# Tuning a minibinder along the edge of a target's β-sheet

The starting design is a 66-residue minibinder that lays its fourth strand alongside a strand of its target, a nuclear transport factor 2 family protein from Ekhidna.

Starting design: MLDGLSEETKELIEELFDEDGQSERIDLEDGSYLYYEYDSEDDEYLVVAYHKNKNGKRVLEILLKK

Target: MKTLLYFLAIGIAISANSQQQGKQSLAQLEESPAGSKIIWFFDAVKSGGVSDESIEKYFSPKLIEKMGADQLMGAFDNIKMNDGTLIMYQADRKKITEYKLIVKGSKSNEWMEMGFYFEDNPPYRIAGFTIDTIEGSFDSLELMYPKSN

In silico complex, binder last:
């Protein structure tokens, strides 16, 4: 009996570790050091602006040095102006530092594939992000984020 | 080999940029642009792209990568 319980516990732990790849739930994103910054990014677009302080907190210092905070802040304005708020329908973790998302713009009503790329080491700040407008319909997917009040 | 970049961006980088330590901004007729920088000391690329894919739809790419 005790030996069987140990095997079950080991099996459960192994299965939990193997669930870090692939499709993510909102809870998995919120718990991830890198993935939680995607949630921040969506909130930042929704609020319509980001401060220098937020840029320095969430983005790679190397990226900020090369582009400047103003260019990164301008990208948020560009997304808000063109897409509106971002609505997450799927998040797929390729590796700890790389996510691919299916996203819809609330204003544009267009489907997009977004990529998020992070530094290799803690605190896993954002080193890049991509938006590519895609063809097709993803209406069969359930909205992940944001949740309505 | 830069996954996540549009094919158009990859093709422009390959066509217009060639040597280590190079940076260049290319403005397109429709107001789109591409900035590419290679840092030979860190072996890293910066791509900043605001342009359109082959279907005429919006692309935004900001990526610093090894």
């Amino acid at each position: 009996m005790k030996t069987l319980l140990y095997f079950l516990a080991i099996g459960i732990a192994i299965s939990a570790n193997s669930q870090q790849q692939g499709k993510q739930s909102l809870a998995q994103l919120e718990e991830s050091p890198a993935g939680s910054k995607i949630i921040w990014f969506f909130d930042a677009v929704k609020s319509g602006g980001v401060s220098d302080e937020s840029i320095e907190k969430y983005f790679s210092p190397k990226l900020i040095e090369k582009m400047g905070a103003d260019q990164l802040m301008g990208a948020f304005d560009n997304i808000k102006m063109n897409d509106g708020t971002l609505i997450m329908y799927q998040a797929d973790r390729k590796k700890i530092t790389e996510y691919k998302l299916i996203v819809k713009g609330s204003k544009s009503n267009e489907w997009m594939e977004m990529g998020f790329y992070f530094e290799d080491n803690p605190p896993y700040r954002i080193a890049g992000f991509t938006i590519d407008t895609i063809e097709g319909s993803f209406d069969s997917l359930e909205l992940m984020y944001p949740k309505s009040n | 080999m830069l996954d996540g970049l549009s094919e158009e961006t990859k093709e422009l980088i390959e066509e217009l940029f060639d040597e280590d330590g190079q940076s260049e901004r290319i403005d397109l007729e429709d107001g789109s642009y591409l900035y590419y920088e290679y840092d030979s000391e860190d072996d890293e690329y910066l791509v900043v792209a605001y342009h359109k894919n082959k279907n005429g739809k919006r692309v935004l790419e900001i990526l610093l990568k090894k």

All structures here are predicted, and every change in binding is computed from them, not measured.

Binder R58, L60, I62 and L64 form backbone hydrogen bonds with target T133, I131, F129 and A127, respectively, while their side chains reach the target's helices. Binder L46 and V48 rest against target M67, and binder E37, D39, D42 and E44 form salt bridges with target K62 or K66.

## Trial 1

What follows from changing binder E to P at position 44 and L to V at position 64?

Result: Computed binding goes down, so the starting design remains the running best. Proline, in strand 3, gives up the salt bridge to target K62. Valine keeps the backbone bond to target A127 but no longer reaches K66. Either loss could matter.

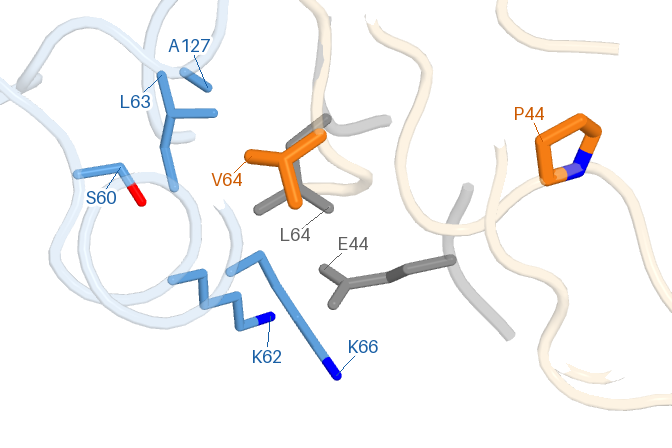
The replacements at 44 and 64 (old side chains gray, new orange), with target S60, K62, L63, K66 and A127 in blue. Throughout, dashed lines are the polar contacts of just the one model drawn; some don't hold up in repeat predictions, and the text doesn't count them.

## Trial 2

How do D to E at position 39 and E to L at position 61 fare?

Result: The pair scores far below the running best. Previously, D39 paired with target K66 and E61 lay against target T130. The variant cannot be placed reliably, so its contacts offer no explanation.

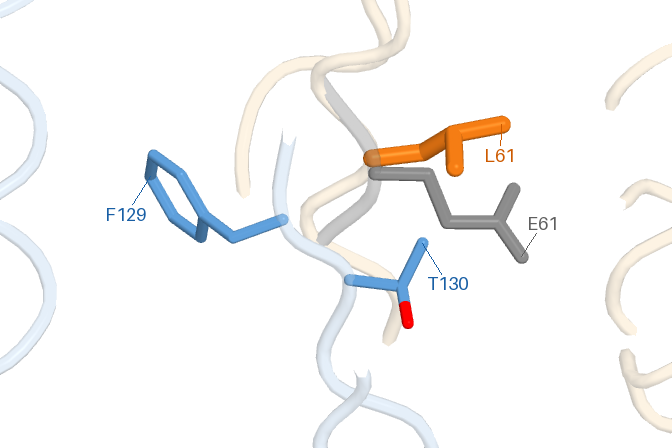
E to L at position 61, with target F129 and T130.

## Trial 3

What about G to E at position 4 and E to K at position 19?

Result: Computed binding goes up, and both replacements carry forward. The loop glycine only grazed the target, whereas glutamate rests against target Y117, and binder I62 now reaches target L72. The added packing may help, although K19, off the interface in helix 1, could also contribute.

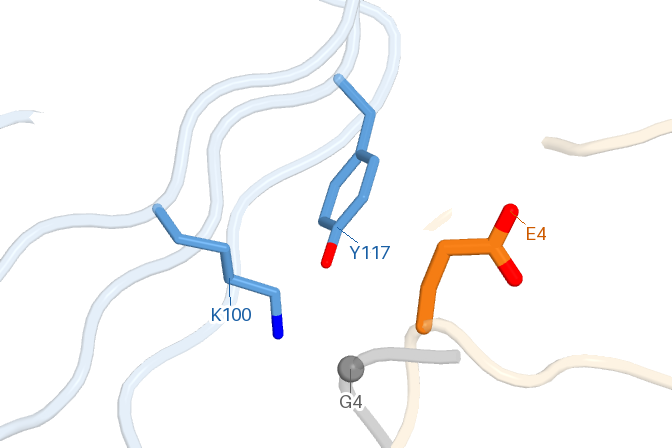
G to E at position 4, with target K100 and Y117.

## Trial 4

What happens with E to F at position 4 and L to I at position 63?

Result: The modelled interaction gets much weaker. Both positions still touch target Y117, and isoleucine adds target G128 and T130. The cost may lie elsewhere: binder L46 and I62 lose target M67 and L72, respectively, and binder K65 approaches the like-charged target K95.

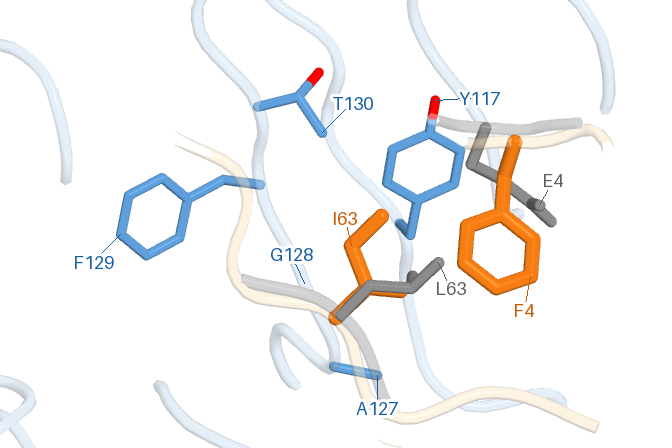
The replacements at 4 and 63, with target Y117, A127, G128, F129 and T130.

## Trial 5

How does the design respond to L to D at position 46 and L to Q at position 64?

Result: This is predicted to be severely damaging, and no trustworthy pose emerges. The leucines covered target M67, K62 and L63, whose nonpolar surfaces probably make poor partners for polar side chains.

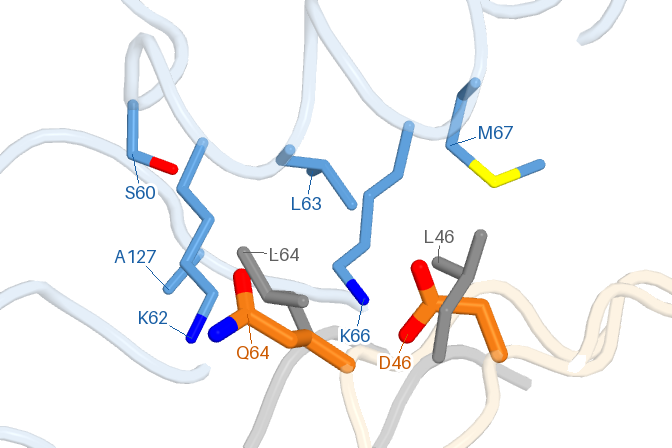
The replacements at 46 and 64, with target S60, K62, L63, K66, M67 and A127.

## Trial 6

What comes of L to V at position 60 and L to A at position 64?

Result: Computed binding goes down sharply, leaving the binder's placement uncertain. L60 had met target I79 and F129, and L64 target K62 and L63. The replacements are still hydrophobic but may be too short to fill those spaces.

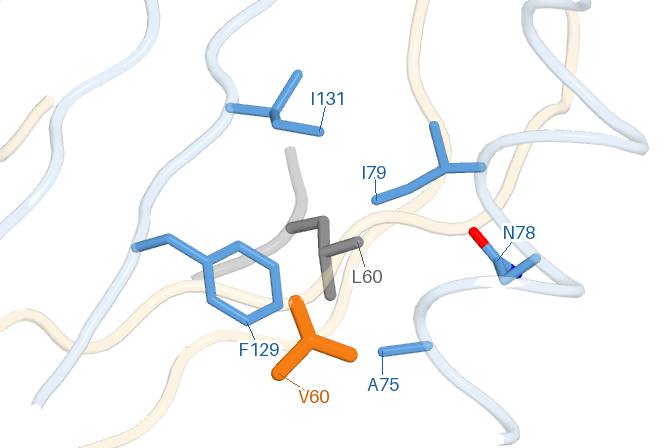
L to V at position 60, overlaid on the earlier pose, with target A75, N78, I79, F129 and I131.

## Trial 7

Where do I to T at position 62 and L to M at position 63 lead?

Result: The variant scores far below the running best and has no dependable pose. Binder I62 sat among target L63, M67, L72 and F129, a hydrophobic cluster that plausibly disfavors a small, polar threonine. The effect of replacing binder L63, which touched target Y117, cannot be separated out.

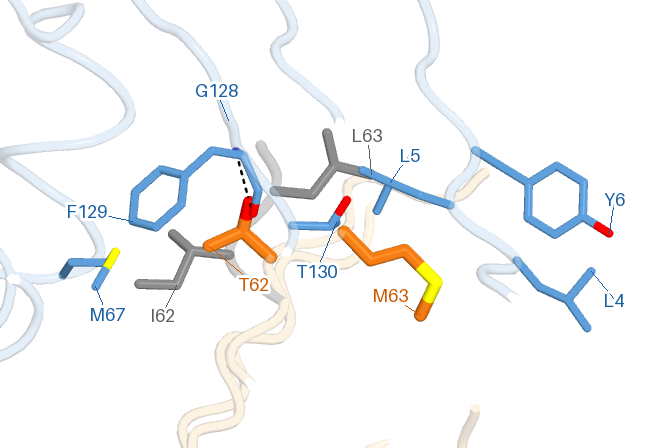
The replacements at 62 and 63, with target L4, L5, Y6, M67, G128, F129 and T130.

## Trial 8

What is the effect of E to D at position 4 and L to I at position 64?

Result: The modelled interaction gets weaker. Isoleucine retains leucine's partners. Aspartate still touches target Y117 but sits near the negative target E98, suggesting repulsion. Binder I62 also loses target L72.

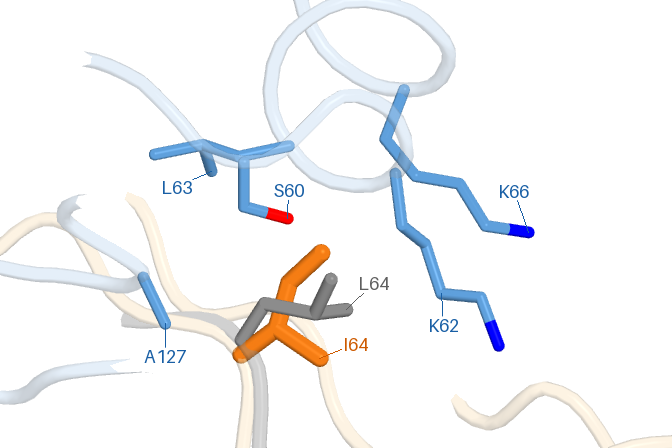
L to I at position 64, with target S60, K62, L63, K66 and A127.

## Trial 9

What do L to F at position 2 and G to I at position 21 do?

Result: They are predicted to be advantageous and join the running best. Neither loop position holds a lasting contact with the target before or after, so contacts do not explain the gain.

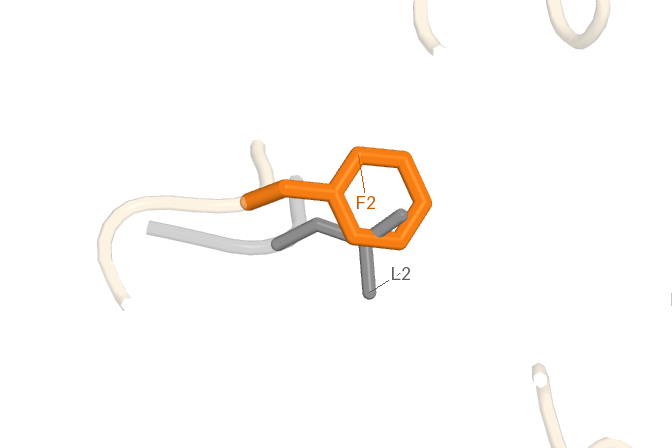
L to F at position 2, with no target residue near enough to draw.

## Trial 10

How about E to D at position 44 and L to M at position 63?

Result: Computed binding goes down. Aspartate keeps the salt bridge to target K62 and adds one to K66, while binder D39 stops packing against K66. Methionine, like leucine, touches target Y117. An extra salt bridge does not guarantee a gain.

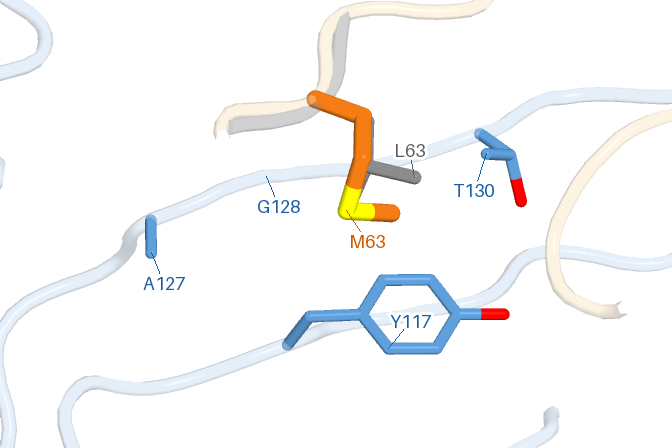
L to M at position 63, with target Y117, A127, G128 and T130.

## Trial 11

What follows from E to L at position 37 and N to Q at position 55?

Result: The pair is predicted to be very harmful, with no reliable placement. Leucine cannot reproduce the salt bridge from strand 2 to target K66, and the longer glutamine might disturb the loop's hydrogen bond to target E135.

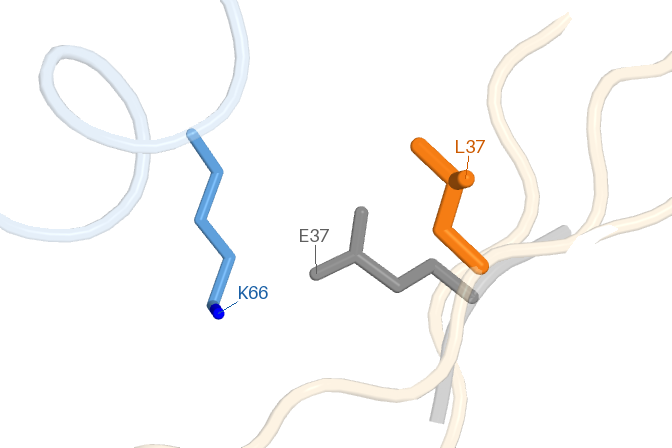
E to L at position 37, overlaid on the earlier pose, with target K66.

## Trial 12

How do K to L at position 57 and L to S at position 60 fare?

Result: The modelled interaction gets weaker. Position 57 trades its salt bridge with target E110 for hydrogen bonds from its backbone to target N78 and N82. Serine keeps the strand pairing with target I131 but loses leucine's packing against N78, I79 and F129, which may be part of the cost.

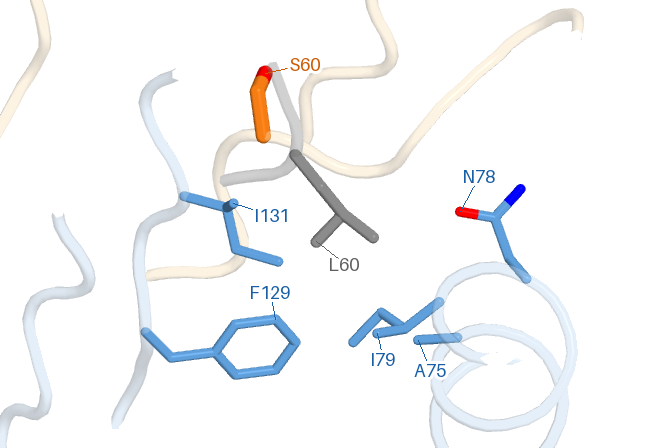
L to S at position 60, with target A75, N78, I79, F129 and I131.

## Trial 13

What happens with N to Y at position 55 and I to F at position 62?

Result: The pair is predicted to be tolerated, scoring about level, and the running best stays. Tyrosine touches target E135 without asparagine's hydrogen bond. Phenylalanine keeps target M67, L72 and F129, exchanging target L63 for Q71 and A75, so this site seems able to hold a larger hydrophobic group.

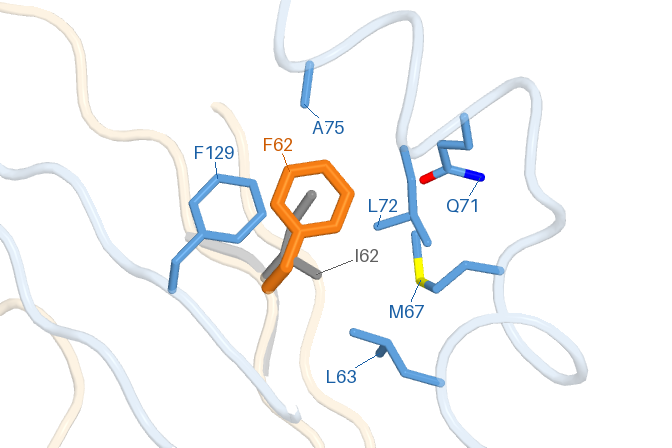
I to F at position 62, with target L63, M67, Q71, L72, A75 and F129.

## Trial 14

What comes of E to F at position 4 and V to K at position 59?

Result: The variant scores below the running best. Lysine adds a salt bridge to target D132, which valine simply touched. Phenylalanine, however, only brushes target Y117, where E4 both packed and hydrogen-bonded through its backbone. Binder L60 and I62 also lose target I79 and L72, and these losses may outweigh the new bridge.

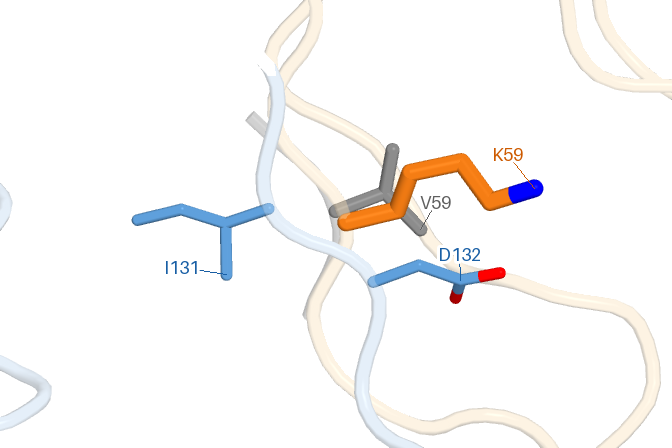
V to K at position 59, with target I131 and D132.

## Trial 15

Where do F to P at position 17 and S to P at position 32 lead?

Result: Computed binding goes down. Neither position steadily contacts the target in either design. Proline lacks a backbone NH and may distort helix 1 and strand 2, which could explain why binder L60 and I62 lose target F129 and L72.

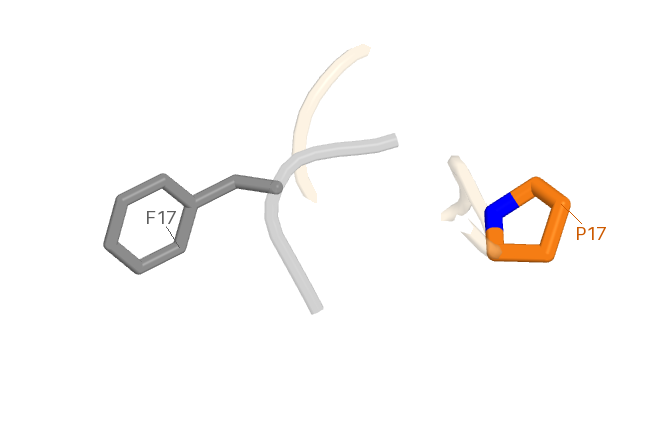
F to P at position 17, the old binder overlaid on the new pose, with no target residue near enough to draw.

## Trial 16

What is the effect of K to H at position 57 and L to M at position 63?

Result: The pair is predicted to be harmful. Histidine, shorter and mostly uncharged, keeps target T133 but drops the salt bridge to E110, a possible cause. Methionine preserves the contact with target Y117, while binder I62 loses target L72.

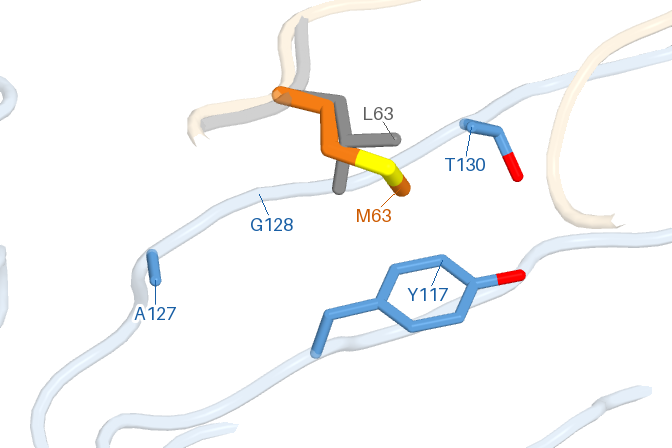
L to M at position 63, with target Y117, A127, G128 and T130.

## Trial 17

What about E to K at position 24 and Y to N at position 50?

Result: The modelled interaction gets stronger, and both replacements are kept. Position 24, in strand 1, stays off the interface. Asparagine only grazes target N78, where tyrosine had rested, and binder L60 loses target F129. These contacts leave the improvement unexplained.

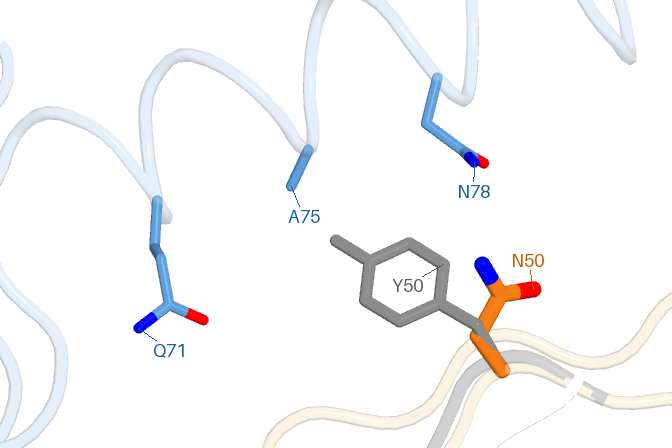
Y to N at position 50, with target Q71, A75 and N78.

## The overall design and its lessons

The best design comes from trial 17 and scores far above the start, with a confidently predicted interface. It carries F2, E4, K19, I21, K24 and N50.

Final design: MFDELSEETKELIEELFDKDIQSKRIDLEDGSYLYYEYDSEDDEYLVVANHKNKNGKRVLEILLKK

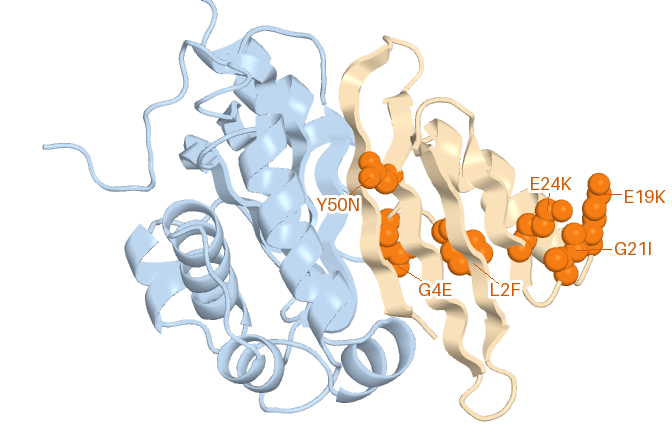
The final complex, with the target pale blue, the binder pale orange and side chains that differ from the start as orange spheres.

Because replacements always come in pairs, the lessons for single positions are inferences. The predictions favor keeping the binder's fourth strand intact and making changes around the periphery, where all the gains arise.

At the core, they favor sizeable hydrophobic side chains on the binder: leucine at 46, 60, 63 and 64, and isoleucine or perhaps phenylalanine at 62, reaching target L72. Around it, they favor keeping binder E37, D39 and E44 opposite target K62 and K66, binder K57 opposite target E110, and binder E4 against target Y117. They disfavor small or polar residues in the core, loss of those salt bridges, and proline within the binder's helix or strands.